The target was a DUF3168 domain-containing protein from Bacillaceae. Its binding site lay mainly on β-strands, which offered a backbone edge for pairing and a patch of nonpolar side chains bordered by charged and polar ones.

Target sequence: MIEIRKVIQAHLKSIHPRVFFMKATETVQYPYIVYEINITYIEDDQQMITLDVDGWDNNGDTAPLELLMDSISKTLNKKIIINDYLAMFINLDRKFPLADPDPQINRRKYIFTGRLYERDIPKTIKFSKGSDT

The starting design was a 66-residue minibinder: DLKELSQEESEKGLNELVRLLKKNPPKIMKKLRKMARESKSPDFYSKDDVLTFPFKQLASVLKALQ

Co-folded model of the target and the binder:
Amino acid sequence: MIEIRKVIQAHLKSIHPRVFFMKATETVQYPYIVYEINITYIEDDQQMITLDVDGWDNNGDTAPLELLMDSISKTLNKKIIINDYLAMFINLDRKFPLADPDPQINRRKYIFTGRLYERDIPKTIKFSKGSDT
Amino acid sequence: DLKELSQEESEKGLNELVRLLKKNPPKIMKKLRKMARESKSPDFYSKDDVLTFPFKQLASVLKALQ
């Protein structure tokens, strides 16, 4: 989970500076992004991932939030994302507005689904015969 | 949004990539990062040790890793 969160956090922050896992603080400036991650284990090292990305804005015009959420989708949709610890493939599955009791608050939720493969890298022995570059 | 990915295509390509990464992670990651540096596609890049590329390029990526 920690490595998955690091990767998702970094991708979202490449688009917007105010990105929070699960919930934001009370003093956060609009717009901001809240995301949640759900994982279902399938077999061995294979998993299903669901990424719920929720955009919040306090603006009567909804276009800025819609553009923000679409920018996030462009960095995630139909992408393979890899580092030393994981590989994942993510697709946009659903997007929809959410109502809020405050009519000045706009919400847009994008749900991504995909496959996740996690790896353990053994560090018991360091090999020095390879290139360091 | 009504388009569904073939489960067979998703699993075959991804499983092969994961298998290569399990065998020799530093070598495979080095090749992938080189491909990202040389790619003319703005969607194929490496940043902060995280590599990102479109799924539609997976087959050509796997061919280049052989």

All structures and binding outcomes described here were predicted by computer, and none was measured. Each mutant was made from the working design, the best so far, and compared with it; a change was carried forward only if the mutant scored higher.

The first mutant, F53A, removed a ring from the binder's second strand. Phe53 had rested against target Ile80 and Ile82 and shared a backbone hydrogen bond with Ile80. The mutant was predicted to bind more weakly. Alanine kept the hydrogen bond but neither side-chain contact, and binder Leu14 shifted from target Ile80 to Arg115. Strand pairing alone apparently could not replace burial of the isoleucines.

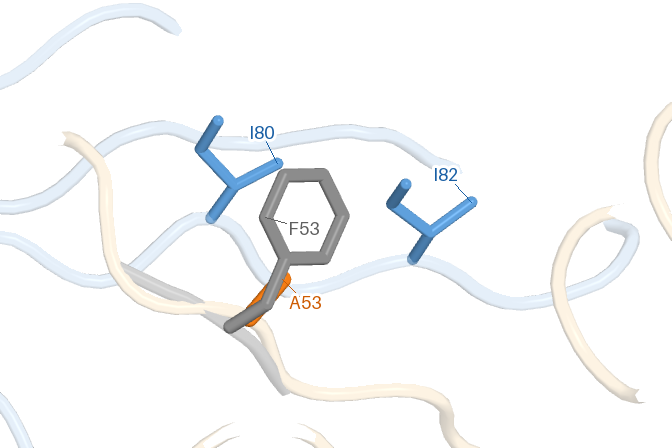
F53A beside target Ile80 and Ile82, with the old side chain in gray, the new one in orange and target residues in blue. Here and below, any dashes link polar atoms that lie close in one sampled model; some don't hold up in repeat predictions, and the text doesn't count them.

L21P replaced a leucine in the binder's first helix that touched target Ile82 and Arg119. The change was expected to reduce affinity. Proline reached only Arg119 and, lacking a backbone amide hydrogen, may also have disturbed the helix.

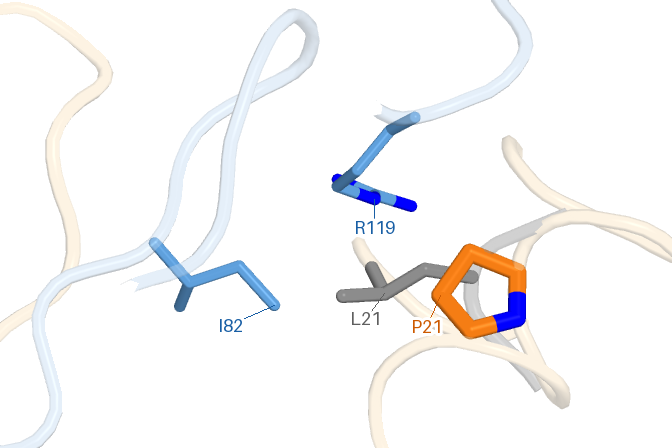
L21P with target Ile82 and Arg119.

L51W enlarged a second-strand residue that met target Ile82 through both a backbone hydrogen bond and its side chain. This mutant scored far below the working design. Tryptophan retained both interactions, and binder Leu32 gained contact with the same isoleucine, so the contacts did not explain the drop. The bulky indole may have been hard to accommodate beside the paired strands.

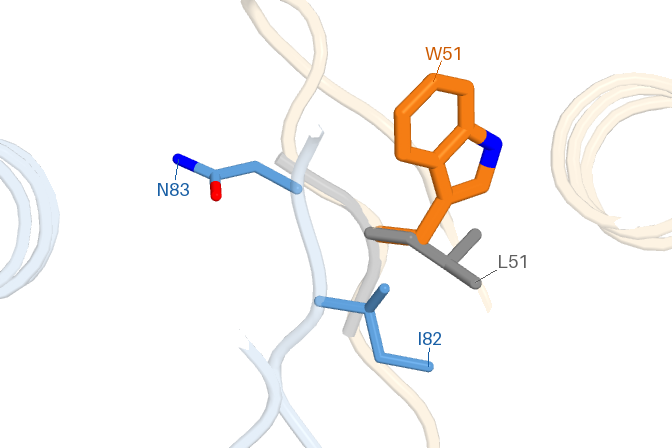
L51W with target Ile82 and Asn83.

K30Y altered a position in the binder's second helix that had no persistent contact with the target. Predicted binding was essentially unchanged. Tyrosine found no lasting partner either, consistent with a position outside the interface.

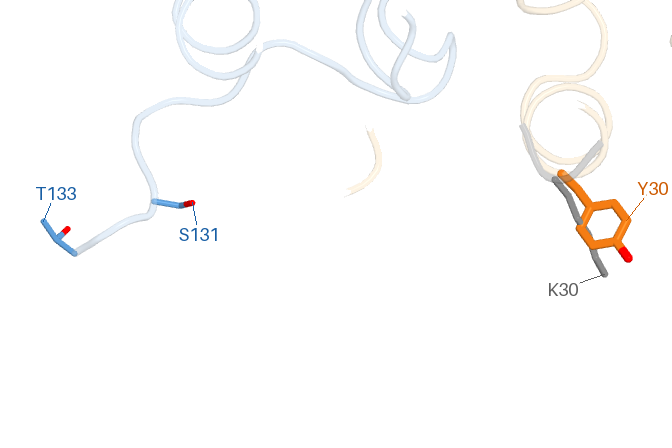
K30Y with target Ser131 and Thr133.

E11L removed a first-helix glutamate that formed a salt bridge with target Arg115. The mutant scored about level with the working design. Leucine lay against the arginine, suggesting that nonpolar contact could stand in for the charge pair.

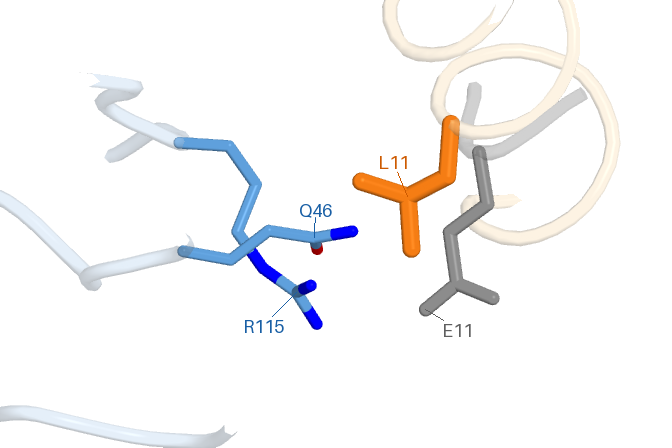
E11L with target Gln46 and Arg115.

V50K introduced a charge into the second strand, where the valine had touched target Val7. It was predicted to bind more weakly. Lysine contacted target Ile81 instead, and binder Thr52 lost its hydrogen bond to target His11. A compact nonpolar residue probably seated this strand better against the target helix bearing Val7 and His11.

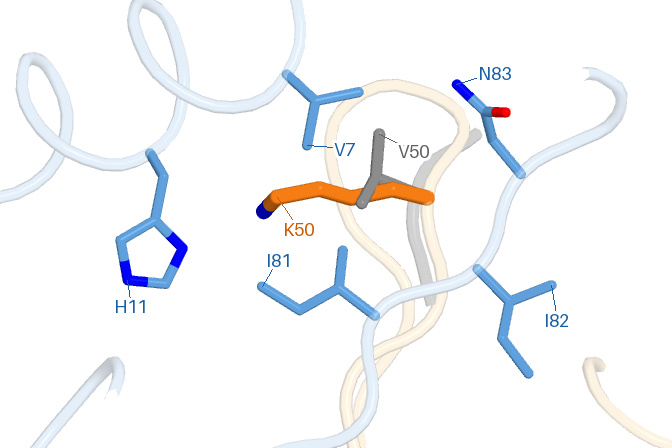
V50K with target Val7, His11, Ile81, Ile82 and Asn83.

L58V shortened a residue in the binder's third helix that leaned on target Ile80. The change was expected to leave affinity much as it was. Valine made no sustained target contact, and binder Leu14 also left target Ile80, which suggested that these particular contacts contributed little.

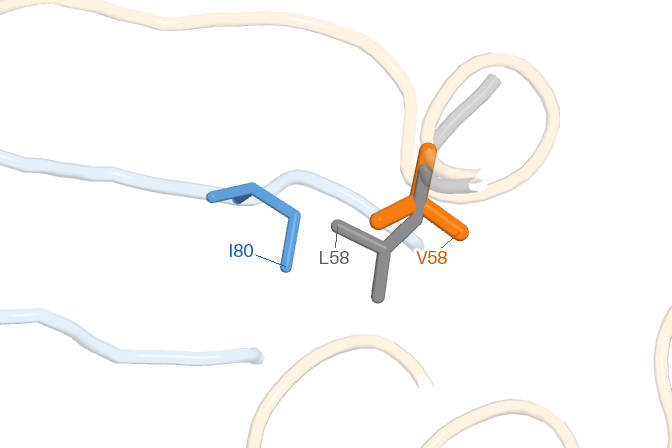
L58V with target Ile80.

V18Y and K22Y were made together in the first helix, where Val18 had touched target Tyr117 and Lys22 had formed a salt bridge with target Asp45. The double mutant scored on a par with the working design. Binder Tyr18 kept the contact and added a hydrogen bond to the backbone of target Glu118, while binder Tyr22 lost the salt bridge and only grazed target Arg119. A gain and a loss may have cancelled, but neither change was tested alone.

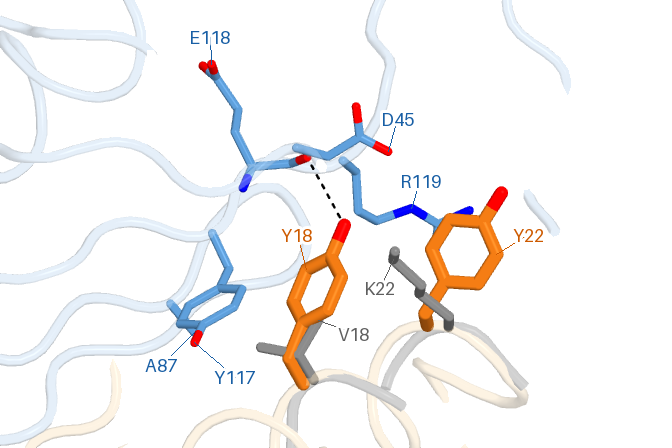
V18Y and K22Y with target Asp45, Ala87, Tyr117, Glu118 and Arg119.

E11D shortened the acidic side chain paired with target Arg115. Predicted affinity stayed about the same. Aspartate lay against the arginine and preserved the salt bridge, so its shorter reach seemed sufficient.

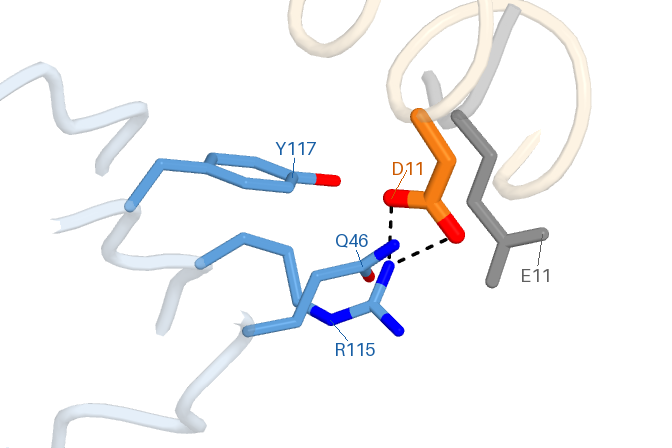
E11D with target Gln46, Arg115 and Tyr117.

E11Q exchanged the same salt-bridging glutamate for its neutral amide. The mutant was predicted to bind about as tightly as the working design. Glutamine hydrogen-bonded to target Arg115 and Tyr117; elsewhere, binder Glu4 formed a salt bridge with target Lys78, and binder Thr52 settled against target His11. Position 11 thus appeared not to require a charge.

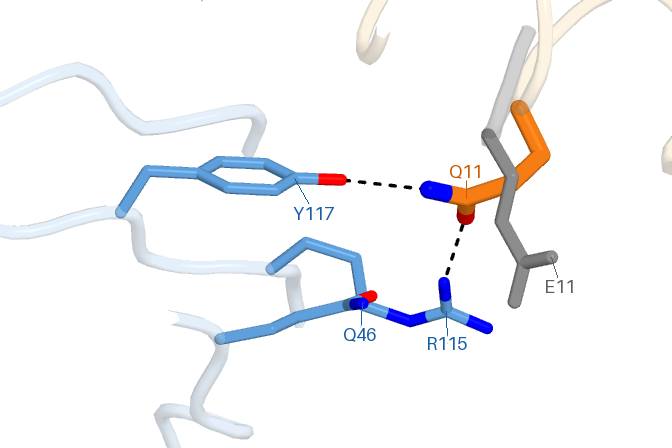
E11Q with target Gln46, Arg115 and Tyr117.

F55Q placed a polar side chain in the third helix. Phe55 had contacted target Ile80 and Phe89 and shared a backbone hydrogen bond with target Lys78. The mutant was predicted to bind more tightly and replaced the starting sequence as the working design. Glutamine kept those interactions, lay along target Lys78 and Lys79, and hydrogen-bonded to target Asn91 and the Lys79 backbone. Binder Glu11 also gained contact with target Phe89. An amide, able to both donate and accept hydrogen bonds, probably satisfied polar groups that a phenyl ring could not.

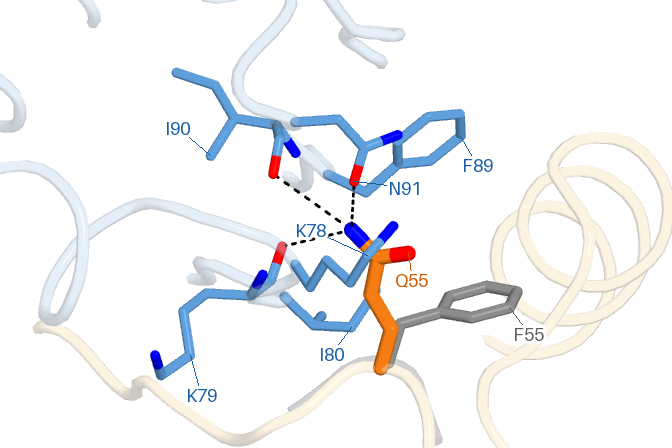
F55Q with target Lys78, Lys79, Ile80, Phe89, Ile90 and Asn91.

S10V replaced a first-helix serine that sat against target Phe89. The change was expected to enhance affinity and was carried forward. Valine touched the same residue, and its methyl groups likely suited the aromatic ring better than a hydroxyl, which is costly to remove from water.

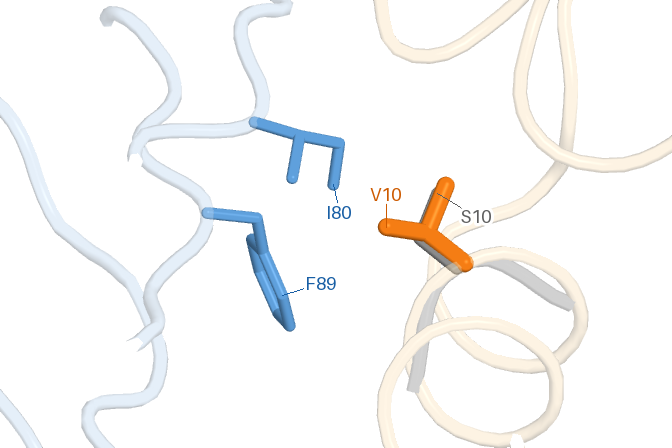
S10V with target Ile80 and Phe89.

L14F and L51V were combined in the next mutant. In the working design, first-helix Leu14 touched target Ile80, Met88, Phe89 and Tyr117, while binder Leu51 now made only its backbone hydrogen bond with target Ile82. The mutant scored above the working design, and both changes were kept. Binder Phe14 contacted target Ala87, Met88, Phe89 and Arg115, and binder Val51 added side-chain contact with target Ile82. Nearby, binder Asn15 switched its hydrogen bond from target Tyr117 to Gln46, binder Leu21 gained contact with target Ile82 and Tyr117, and binder Gln7 left target Phe89. The ring may have covered the sheet better, and β-branched valine generally favors strands, but the two contributions could not be separated.

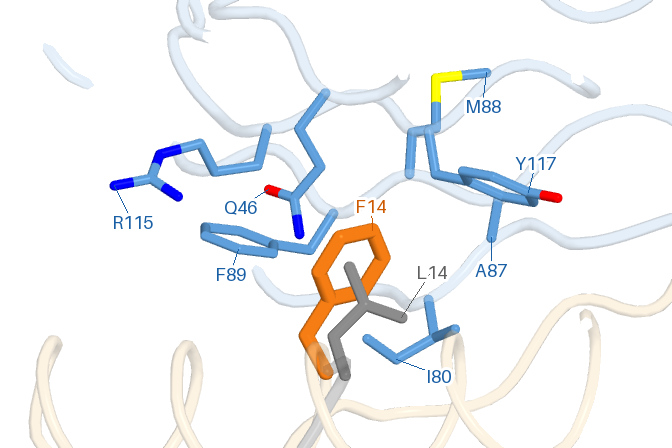
L14F with target Gln46, Ile80, Ala87, Met88, Phe89, Arg115 and Tyr117.

P54S and Q55K altered the junction of the second strand and third helix. Pro54 had only brushed target Lys78 and Lys79. Binder Gln55 had touched both of those and target Ile80, with hydrogen bonds to target Asn91 and the backbones of Lys78, Lys79 and Ile90. The pair was expected to reduce affinity and was not kept. Serine remained as peripheral as proline. Lysine still engaged target Lys78 and Asn91 but lost Lys79, Ile80 and Ile90. Loss of the amide was a plausible cause, although replacing the rigid proline could also have contributed.

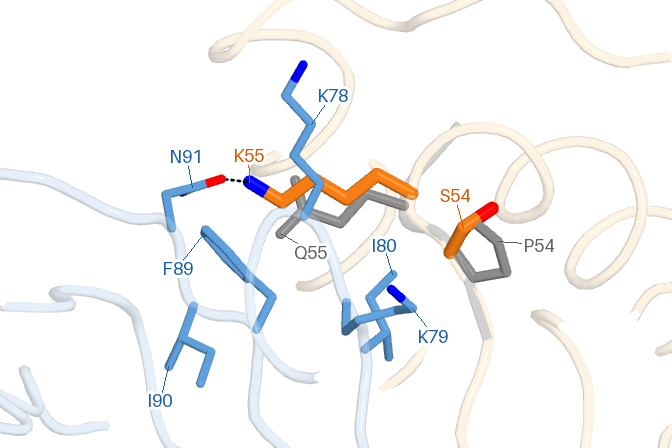
P54S and Q55K with target Lys78, Lys79, Ile80, Phe89, Ile90 and Asn91.

M29S trimmed a second-helix methionine that lay across target Ile82, Asn83 and Asp84. The mutant scored about the same as the working design. Serine hydrogen-bonded to the side chain and backbone of target Asp84, while binder Val51 lost its side-chain contact with target Ile82. The new polar bonds may have offset the lost packing.

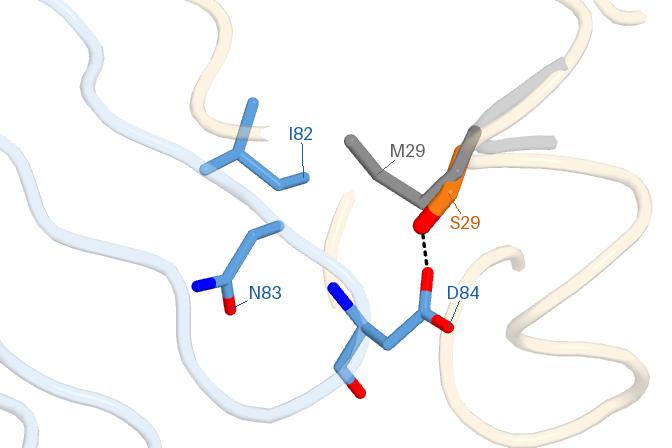
M29S with target Ile82, Asn83 and Asp84.

E4Q neutralized a binder loop residue that rested on target Lys78. No appreciable change in affinity was predicted. Glutamine made only a glancing contact with the lysine, suggesting that this interaction mattered little.

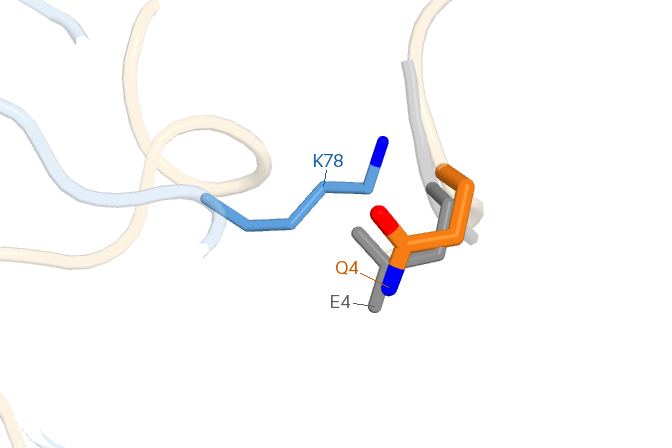
E4Q with target Lys78.

The best design overall carried S10V, L14F, L51V and F55Q. It scored far above the starting design, and its interface was predicted with confidence.

Final sequence: DLKELSQEEVEKGFNELVRLLKKNPPKIMKKLRKMARESKSPDFYSKDDVVTFPQKQLASVLKALQ

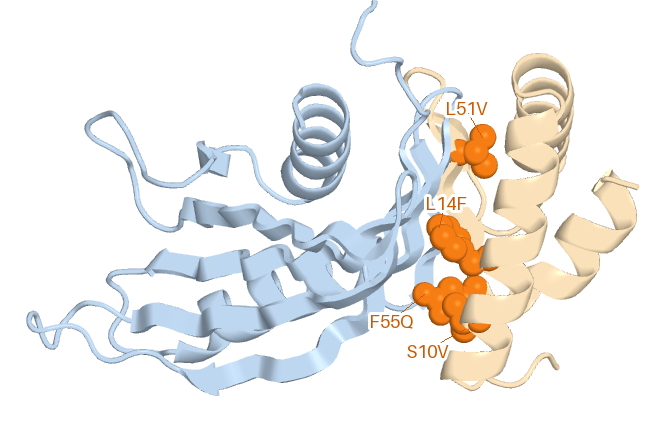
The final complex, with the target in pale blue, the binder in pale orange and the side chains that differ from the start as orange spheres.

Taken together, the predictions favored a binder that paired its backbone with target Ile82, Ile80 and Lys78, through positions 51, 53 and 55, and covered the neighboring nonpolar patch with a helix. Along that stretch they favored a compact nonpolar residue at binder position 50 against target Val7, a modest aliphatic one at 51, phenylalanine at 53 over target Ile80, and glutamine at 55 to bond with target Asn91 and nearby backbone. In the binder's first helix they favored valine at 10 against target Phe89, leucine at 21 against target Ile82, and phenylalanine at 14, the last tested only alongside Val51. Binder positions 4, 11, 29, 30 and 58 tolerated the changes tried, as did 18 and 22 as a pair. The predictions disfavored tryptophan at 51 most strongly, and also alanine at 53, proline at 21, lysine at 50, and serine at 54 combined with lysine at 55.